The site on the (3R)-hydroxymyristoyl-ACP dehydratase of Enhygromyxa salina posed a problem of mixed chemistry: a binder had to cover exposed hydrophobic side chains on β-strands while accommodating the polar and charged groups among and around them.

Target sequence: MPTKRVAPASGPALDQPLPPVAELLPHEPPMILIDELVEWSPTRSLVRAEVRASGPFTLTGELPGEVGGQVPATVLLEYMAQAIAAAEGMRGRGEARAPGLLLGTRELELDTPAIAVGDTLEIRVEHSFSDPDSGLACYDCEVHGSGQRLAAARVNVMLAPELPQRVKGGLNS

Starting nanobody (VHH) sequence: QVQLQESGGGLVQPGGSLRLSCAASGSISGIFAMGWYRQPPGKQREWVATIFDFGITRYADSVKGRFAISRDNAKNTVYLQMNDLKPEDTAVYYCNAFDDGDMSWGQGTQVTVSS

This is the structural model for those sequences.
């Protein structure tokens, strides 16, 4: 495709499937929590995920107070982060290097204490601000499951194509 | 809202140095990032550098290795140390703060690099 051509203004080409999320993310299994980028446009994306038994955040029930087969709802922020990364990976297709992300949120709303293995999640992310030069952006995110909203956040983002390996406390790609 | 005041601009010879300061006041809690942009004469504003709460920094390619951004949290002040200045660094330099999708801007400080 010539670099002058862009994706159709209203979304993905009808005859071309969206890429696998592993190609869009800097993560590797088992840290990849999301399954599929279902819809993408420059301003919004829909991602689907099934909560896995073997996931890195799935409780085993071996510790006091744990219920096996559950994931704490705070992990939904990581689902949102990966959905953002997938959406940003679509913008960066054709770039030589995958960008890293630095994320911060002020407003994480959780409507449930936990999610369960086998739950199907829909993660909706909407781009509300972008400055391509600095890589600063902001996303409005929601996670839905079982016909209801489970979480929402406004997420500040900085695309960081190259992060130092020695940065403490910061996000790394 | 956040108020930003730049200082430290001026006239300098090529190869010289300047240090810009940006004092932040007002509603400064929760700022995600602070940074510097510049507007050269007759050109569009361009990004220069950004600093985050954890001391992570990013720079435009044109200034890497010559400019250093830093923050003094006790003074709510961000600095831009500019070394090995070149005529193409001549611009109005603007401080900005970013939070929740909003950019706040200072009034700007002029930097002129000329012999």
């Amino acid at each position: 495709m010539p670099t002058k051509r862009v994706a159709p203004a209203s979304g993905p080409a009808l005859d071309q499937p969206l890429p696998p999320v592993a190609e869009l993310l800097p993560h590797e299994p088992p840290m990849i929590l999301i399954d599929e980028l279902v819809e993408w446009s420059p301003t919004r994306s829909l991602v689907r995920a099934e909560v896995r038994a073997s996931g890195p955040f799935t409780l085993t029930g071996e510790l006091p107070g744990e219920v096996g087969g559950q994931v704490p709802a705070t992990v939904l922020l990581e689902y949102m982060a990966q959905a953002i990364a997938a959406a940003e990976g679509m913008r960066g297709r054709g770039e030589a290097r995958a960008p890293g992300l630095l994320l911060g949120t002020r407003e994480l709303e959780l409507d449930t204490p936990a999610i369960a293995v086998g739950d199907t999640l829909e993660i909706r992310v909407e781009h509300s601000f972008s400055d391509p030069d600095s890589g600063l952006a902001c996303y409005d995110c929601e996670v839905h499951g079982s016909g209801q909203r489970l979480a929402a956040a406004r997420v500040n983002v900085m695309l960081a194509p190259e992060l130092p390996q020695r940065v403490k406390g910061g996000l790394n790609s | 809202q956040v108020q930003l005041q730049e200082s430290g601009g001026g006239l300098v010879q090529p190869g010289g140095s300047l240090r810009l300061s940006c004092a932040a006041s007002g509603s400064i809690s929760g700022i995600f990032a602070m940074g510097w942009y510049r507007q050269p004469p007759g050109k569009q504003r361009e990004w220069v550098a950004t600093i985050f709460d954890f001391g992570i920094t990013r720079y435009a390619d044109s200034v890497k290795g010559r400019f250093a951004i830093s923050r003094d949290n006790a003074k709510n002040t961000v600095y831009l140390q500019m070394n090995d200045l070149k005529p193409e660094d001549t611009a109005v330099y603007y401080c900005n703060a970013f939070d929740d999708g909003d950019m706040s801007w200072g009034q700007g400080t002029q930097v002129t690099v000329s012999s």

All structures and binding outcomes were computed predictions, not measurements. Residues were numbered sequentially along each chain, without an antibody scheme. Every replacement was in the binder, and each mutant was made from, and compared with, the best design so far.

The T50->Q, D100->S mutant was predicted to be about equivalent to the starting design. In CDR3, serine gave up a salt bridge to target R106 but also removed a like charge near target E107, changes that may have offset each other. In CDR2, glutamine reached target L136. Neither replacement was kept.

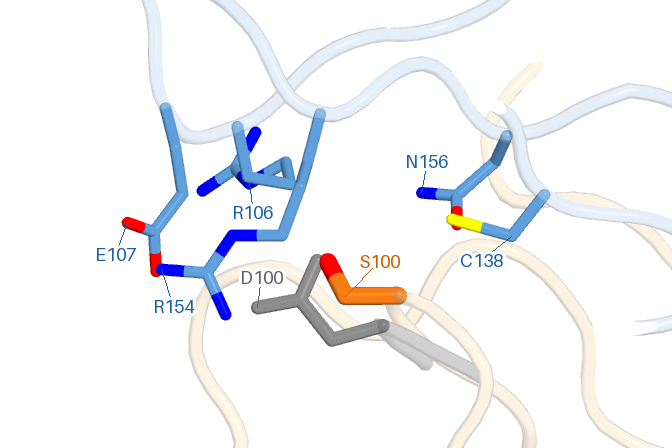
D100->S, with the old side chain gray, the new one orange, and target residues including R106, E107 and N156 blue. The close-ups each come from a single predicted structure, whose polar contacts are dashed; a bond that most other predictions lack is treated as absent in the text.

When D100->R and G101->A were introduced in CDR3, the predicted complex was far weaker. No reliable binding geometry emerged. Arginine may have been repelled by target R106, the aspartate's former partner, and alanine may have crowded a spot where glycine had grazed target F129, C138 and N156.

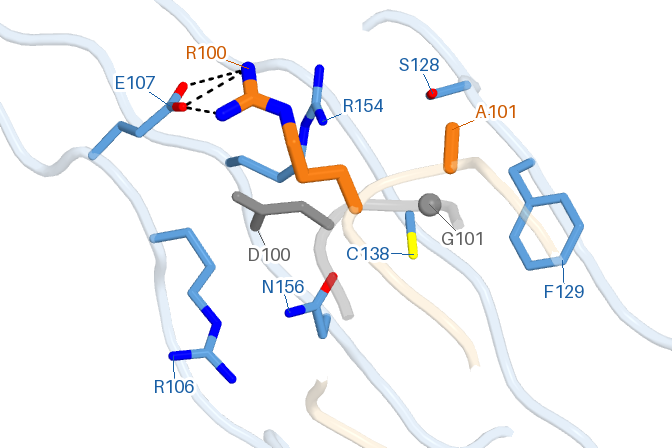
D100->R and G101->A with target R106, F129 and N156.

After F32->Y and F98->R, the modelled interface was far less stable. Binder F32 in CDR1 and F98 in CDR3 had both rested against target L136 and N156. The mutant could not be placed with confidence, but adding a hydroxyl and a charge to this largely apolar patch was plausibly costly.

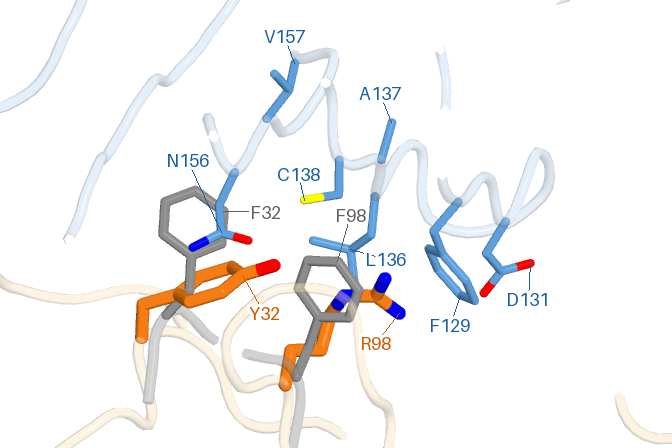
F32->Y and F98->R, laid onto the earlier pose, with target F129, L136 and N156.

The F54->H, F98->I mutant was predicted to bind far worse, and its position was uncertain. Binder F54 in CDR2 had contacted only target G169, whereas F98 had covered target F129, L136 and N156, making loss of the latter ring the likelier cause.

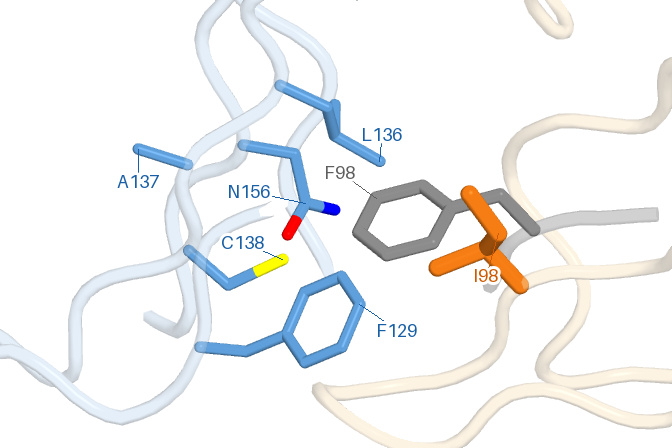
F98->I with target F129, L136 and N156.

With R58->A and F98->M, binding was expected to be severely compromised. No dependable pose was obtained. Alanine could not supply the hydrogen bonds that the CDR2 arginine had made to the target backbone at S134 and L159, and flexible methionine may have substituted poorly for a flat ring.

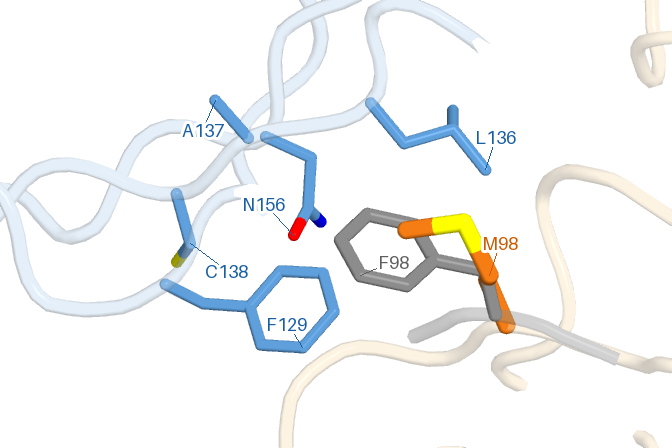
F98->M, laid onto the earlier pose, with target F129 and L136.

As for F32->N with F98->S, predicted binding became much worse, again without a trustworthy pose. Small polar side chains presumably could not cover the surface around target L136 as the phenylalanines had. The starting sequence remained the best design so far.

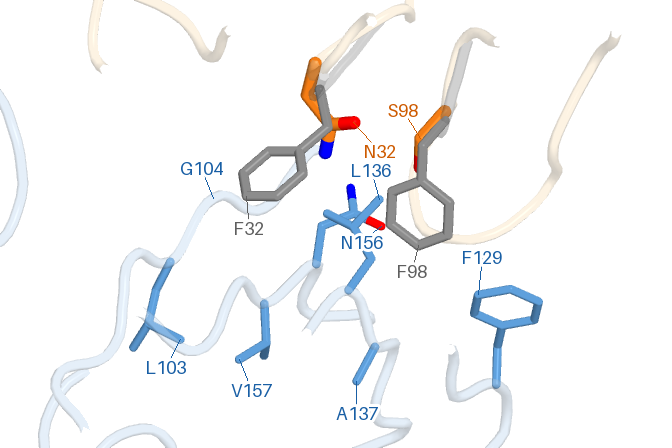
F32->N and F98->S, laid onto the earlier pose, with target G104, F129 and L136.

The F54->A, I56->Y mutant was predicted to bind better. In CDR2, isoleucine had only brushed the target, whereas tyrosine lay against target L102, M158, A160 and L163 and hydrogen-bonded to E162. A ring with a polar tip appeared to suit this hydrophobic patch with its acidic rim, outweighing the contact with target G169 that alanine gave up. Both replacements were carried forward.

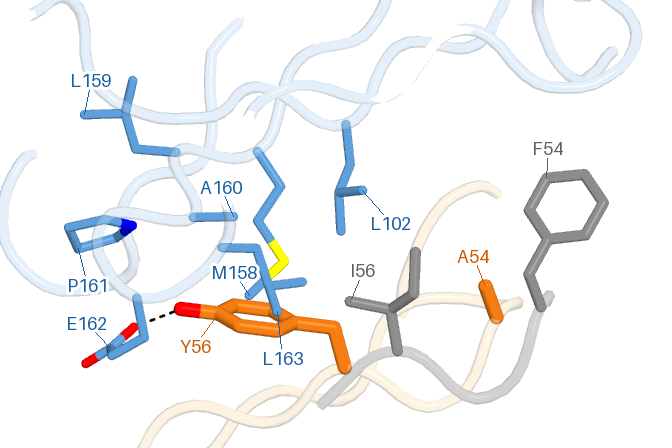
I56->Y and F54->A with target L102, M158, E162 and L163.

When F52->A and D53->N were introduced in CDR2, the modelled complex was tighter. Alanine surrendered packing against target L102 and M158, and neither residue at position 53 made steady contact, so local contacts did not explain the gain. The binder shifted, however, bringing its A33 and T50 onto target L136 and its F32 toward target T105. Removing the ring may have allowed a better fit. Both replacements were retained.

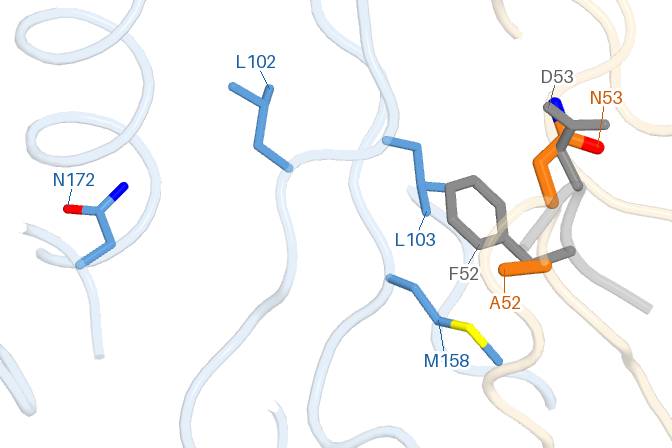
F52->A and D53->N with target L102, L103 and M158.

After F32->Y and M103->G, the computed interface was much less stable. Tyrosine preserved most of the phenylalanine's packing and hydrogen-bonded to the backbone of target T105. Glycine in CDR3 abandoned target F129, and binder D99 lost its salt bridge to target R106, suggesting a loosened loop, although the two effects were not separated.

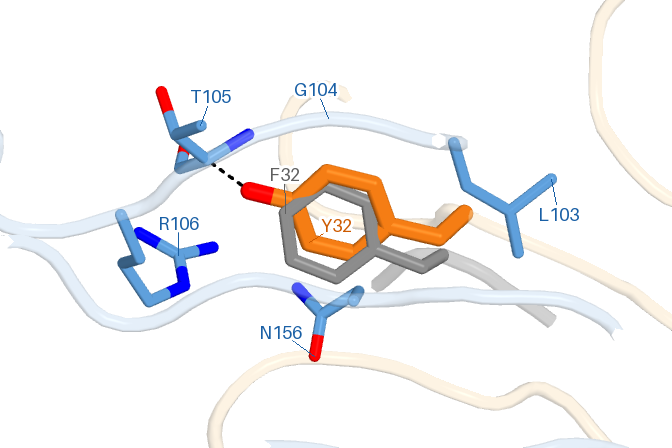
F32->Y with target L103, G104, T105 and N156.

The T50->S, Y56->D mutant was predicted to bind about as well as the best design so far and was not kept. Serine withdrew from target L136 and M158, while aspartate kept contact with target L101 but not L163. New contacts from binder framework Y37 to target D131 and S134 may have compensated.

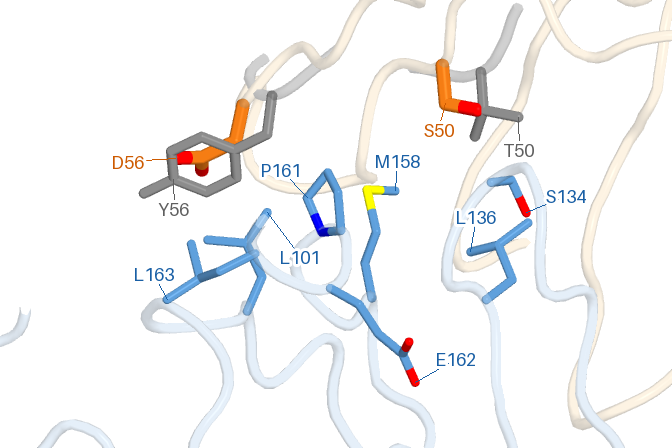
Y56->D and T50->S with target L101, L136, M158 and L163.

With F98->I and D99->S, binding was expected to be badly compromised. Isoleucine still met target F129 and L136 but no longer reached N156, and serine in CDR3 forfeited the salt bridge to target R106. Hydrophobicity alone seemed insufficient at binder position 98, though the lost charge could also have contributed.

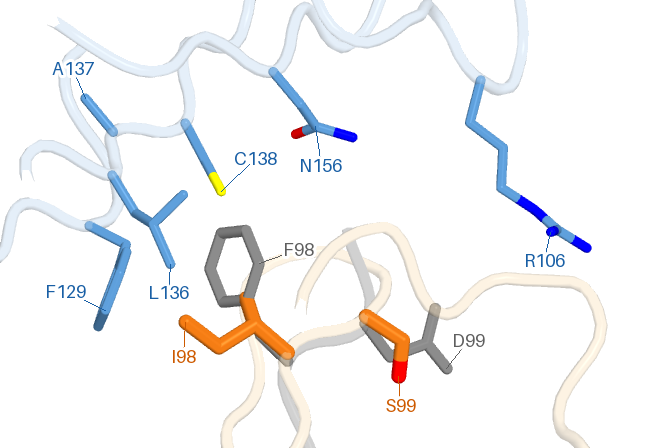
F98->I and D99->S with target R106, F129, L136 and N156.

In the case of F32->Q with D100->E, predicted binding fell sharply. Glutamine hydrogen-bonded to target N156 but left G104 and T105. Glutamate touched more of the target than aspartate had, yet traded the salt bridge with target R106 for a hydrogen bond to its backbone. The added polar contacts apparently did not repay these losses.

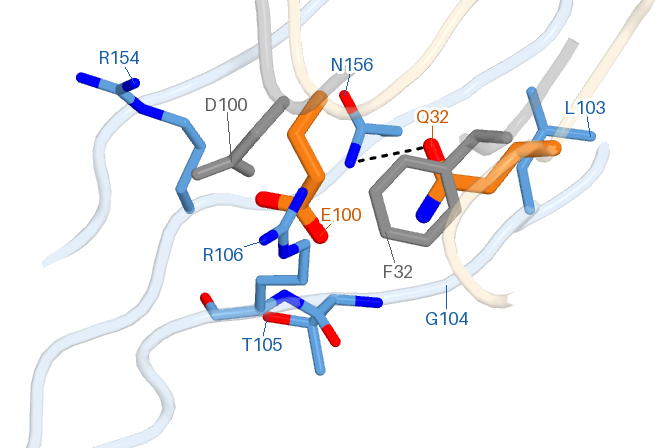
D100->E and F32->Q with target G104, T105, R106 and N156.

The A54->T, M103->F mutant was predicted to bind better. Methionine had contacted only target F129, whereas phenylalanine extended to D131 and L136 as well. Threonine merely skimmed target L101 to L103, so fuller coverage by the ring was the more plausible explanation, though it was not tested alone. This mutant became the best design so far.

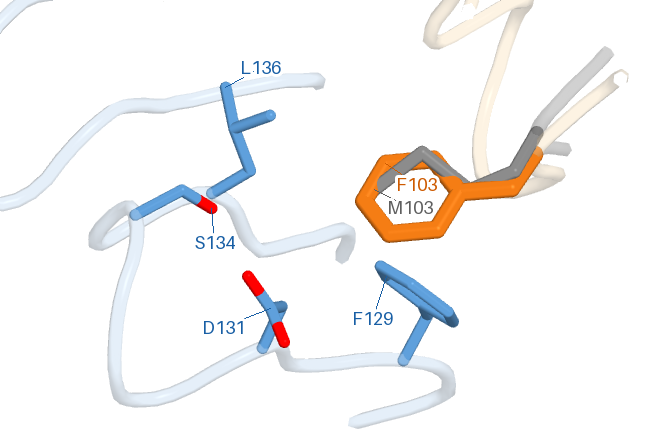
M103->F with target F129, D131 and L136.

When F32->K and R58->E were introduced, the computed complex was far weaker. Lysine touched the same residues as phenylalanine but probably paid a penalty for burying its charge. Glutamate stayed against target M158 while losing the arginine's hydrogen bonds to the target D133 and S134 backbone and its salt bridge to target E162, which it may have repelled.

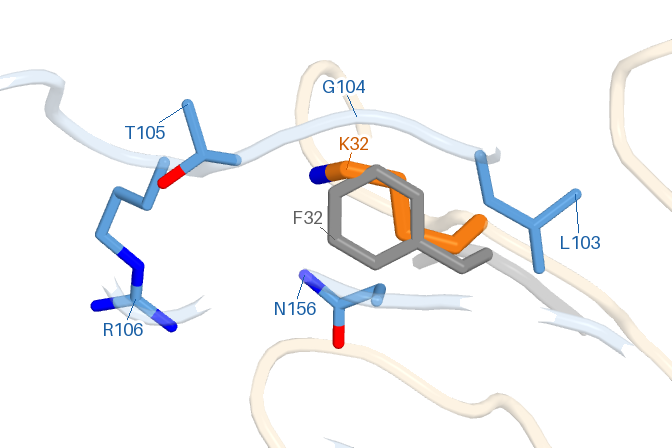
F32->K with target L103, G104, T105 and N156.

After F32->N and G101->Q, the modelled interface was far less stable. Asparagine left target G104 and T105 uncovered, and the backbone hydrogen bond from binder position 101 to target N156 disappeared. Binder D99 and D100 also lost polar contacts, consistent with a loop that had little room for a side chain at 101.

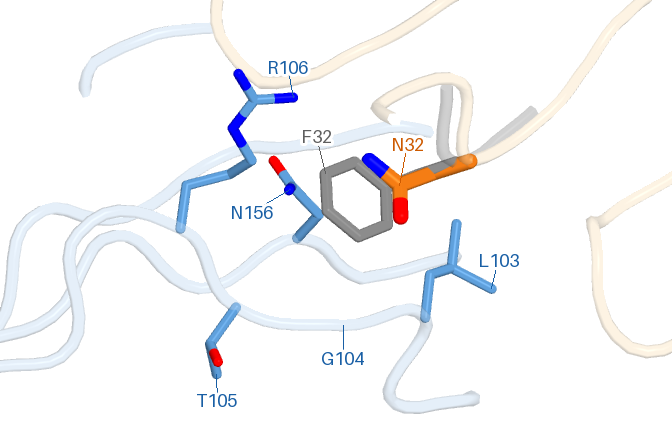
F32->N with target L103, G104, T105 and N156.

The Y56->R, D99->G mutant was predicted to bind worse. Arginine retained target M158 but lost the tyrosine's contacts with L101, A160, E162 and L163. Glycine replaced the salt bridge to target R106 with a backbone hydrogen bond, and the binder shifted. Reduced hydrophobic coverage plausibly contributed.

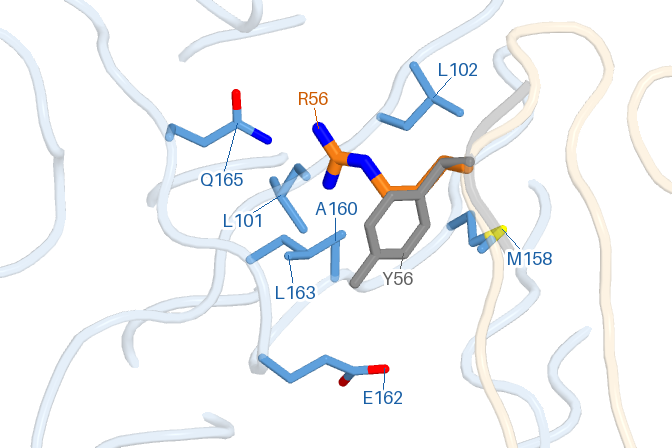
Y56->R with target L101, M158, E162 and L163.

With F98->Y and D100->G, binding was expected to be essentially unchanged. Tyrosine kept a ring against target F129 and L136 and added a hydrogen bond to N156. This may have balanced the loss of the aspartate's contacts with target R106, R154 and N156, and of the salt bridge from binder D99. Neither replacement was kept.

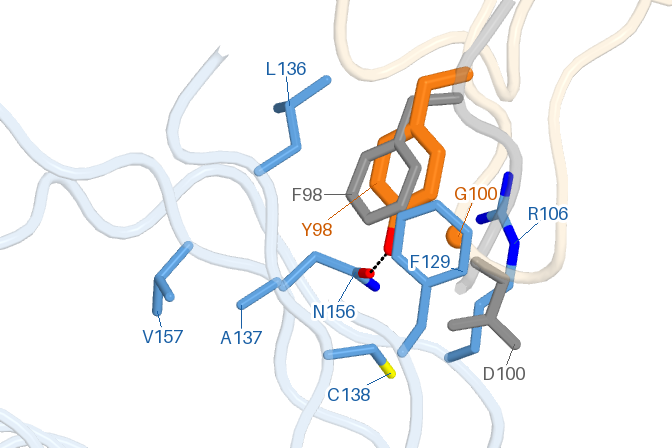
F98->Y and D100->G with target R106, F129, L136 and N156.

The best design overall carried F52->A, D53->N, F54->T, I56->Y and M103->F. It was predicted to bind far better than the starting nanobody, with a confidently modelled interface.

Final sequence: QVQLQESGGGLVQPGGSLRLSCAASGSISGIFAMGWYRQPPGKQREWVATIANTGYTRYADSVKGRFAISRDNAKNTVYLQMNDLKPEDTAVYYCNAFDDGDFSWGQGTQVTVSS

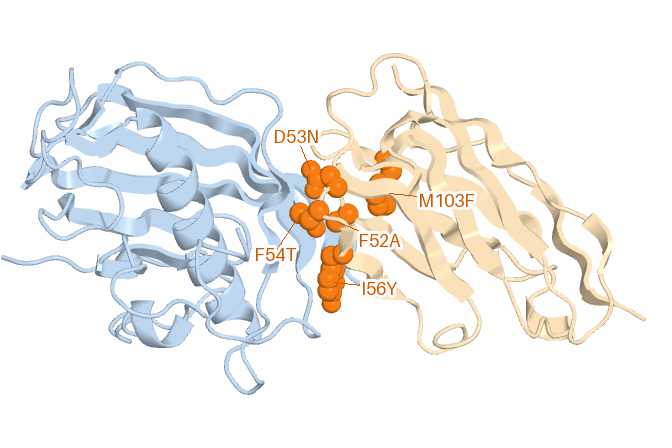
The final complex, with the target pale blue, the binder pale orange, and side chains that differed from the start as orange spheres.

Taken together, the predictions favored aromatic coverage of the target's strands: binder F32 over target L103 to T105 and N156, phenylalanine or tyrosine at binder position 98 over target F129 and L136, and binder F103 alongside. In CDR2 they favored a small residue at 52 and tyrosine at 56, near target M158 and E162, although aspartate at 56 was tolerated in one pairing. Polar contacts bordered this core, from binder R58 to the target backbone and E162, from binder D99 to target R106, and from the backbone of binder G101 to target N156. Binder position 100 accepted serine or glycine.

The predictions disfavored mutants with polar or charged residues at binder position 32, nonaromatic residues at 98, arginine at 56, long charged side chains at 100, glycine at 103, or replacement of R58, D99 or G101. Because replacements always came in pairs, each preference for a single position remained an inference.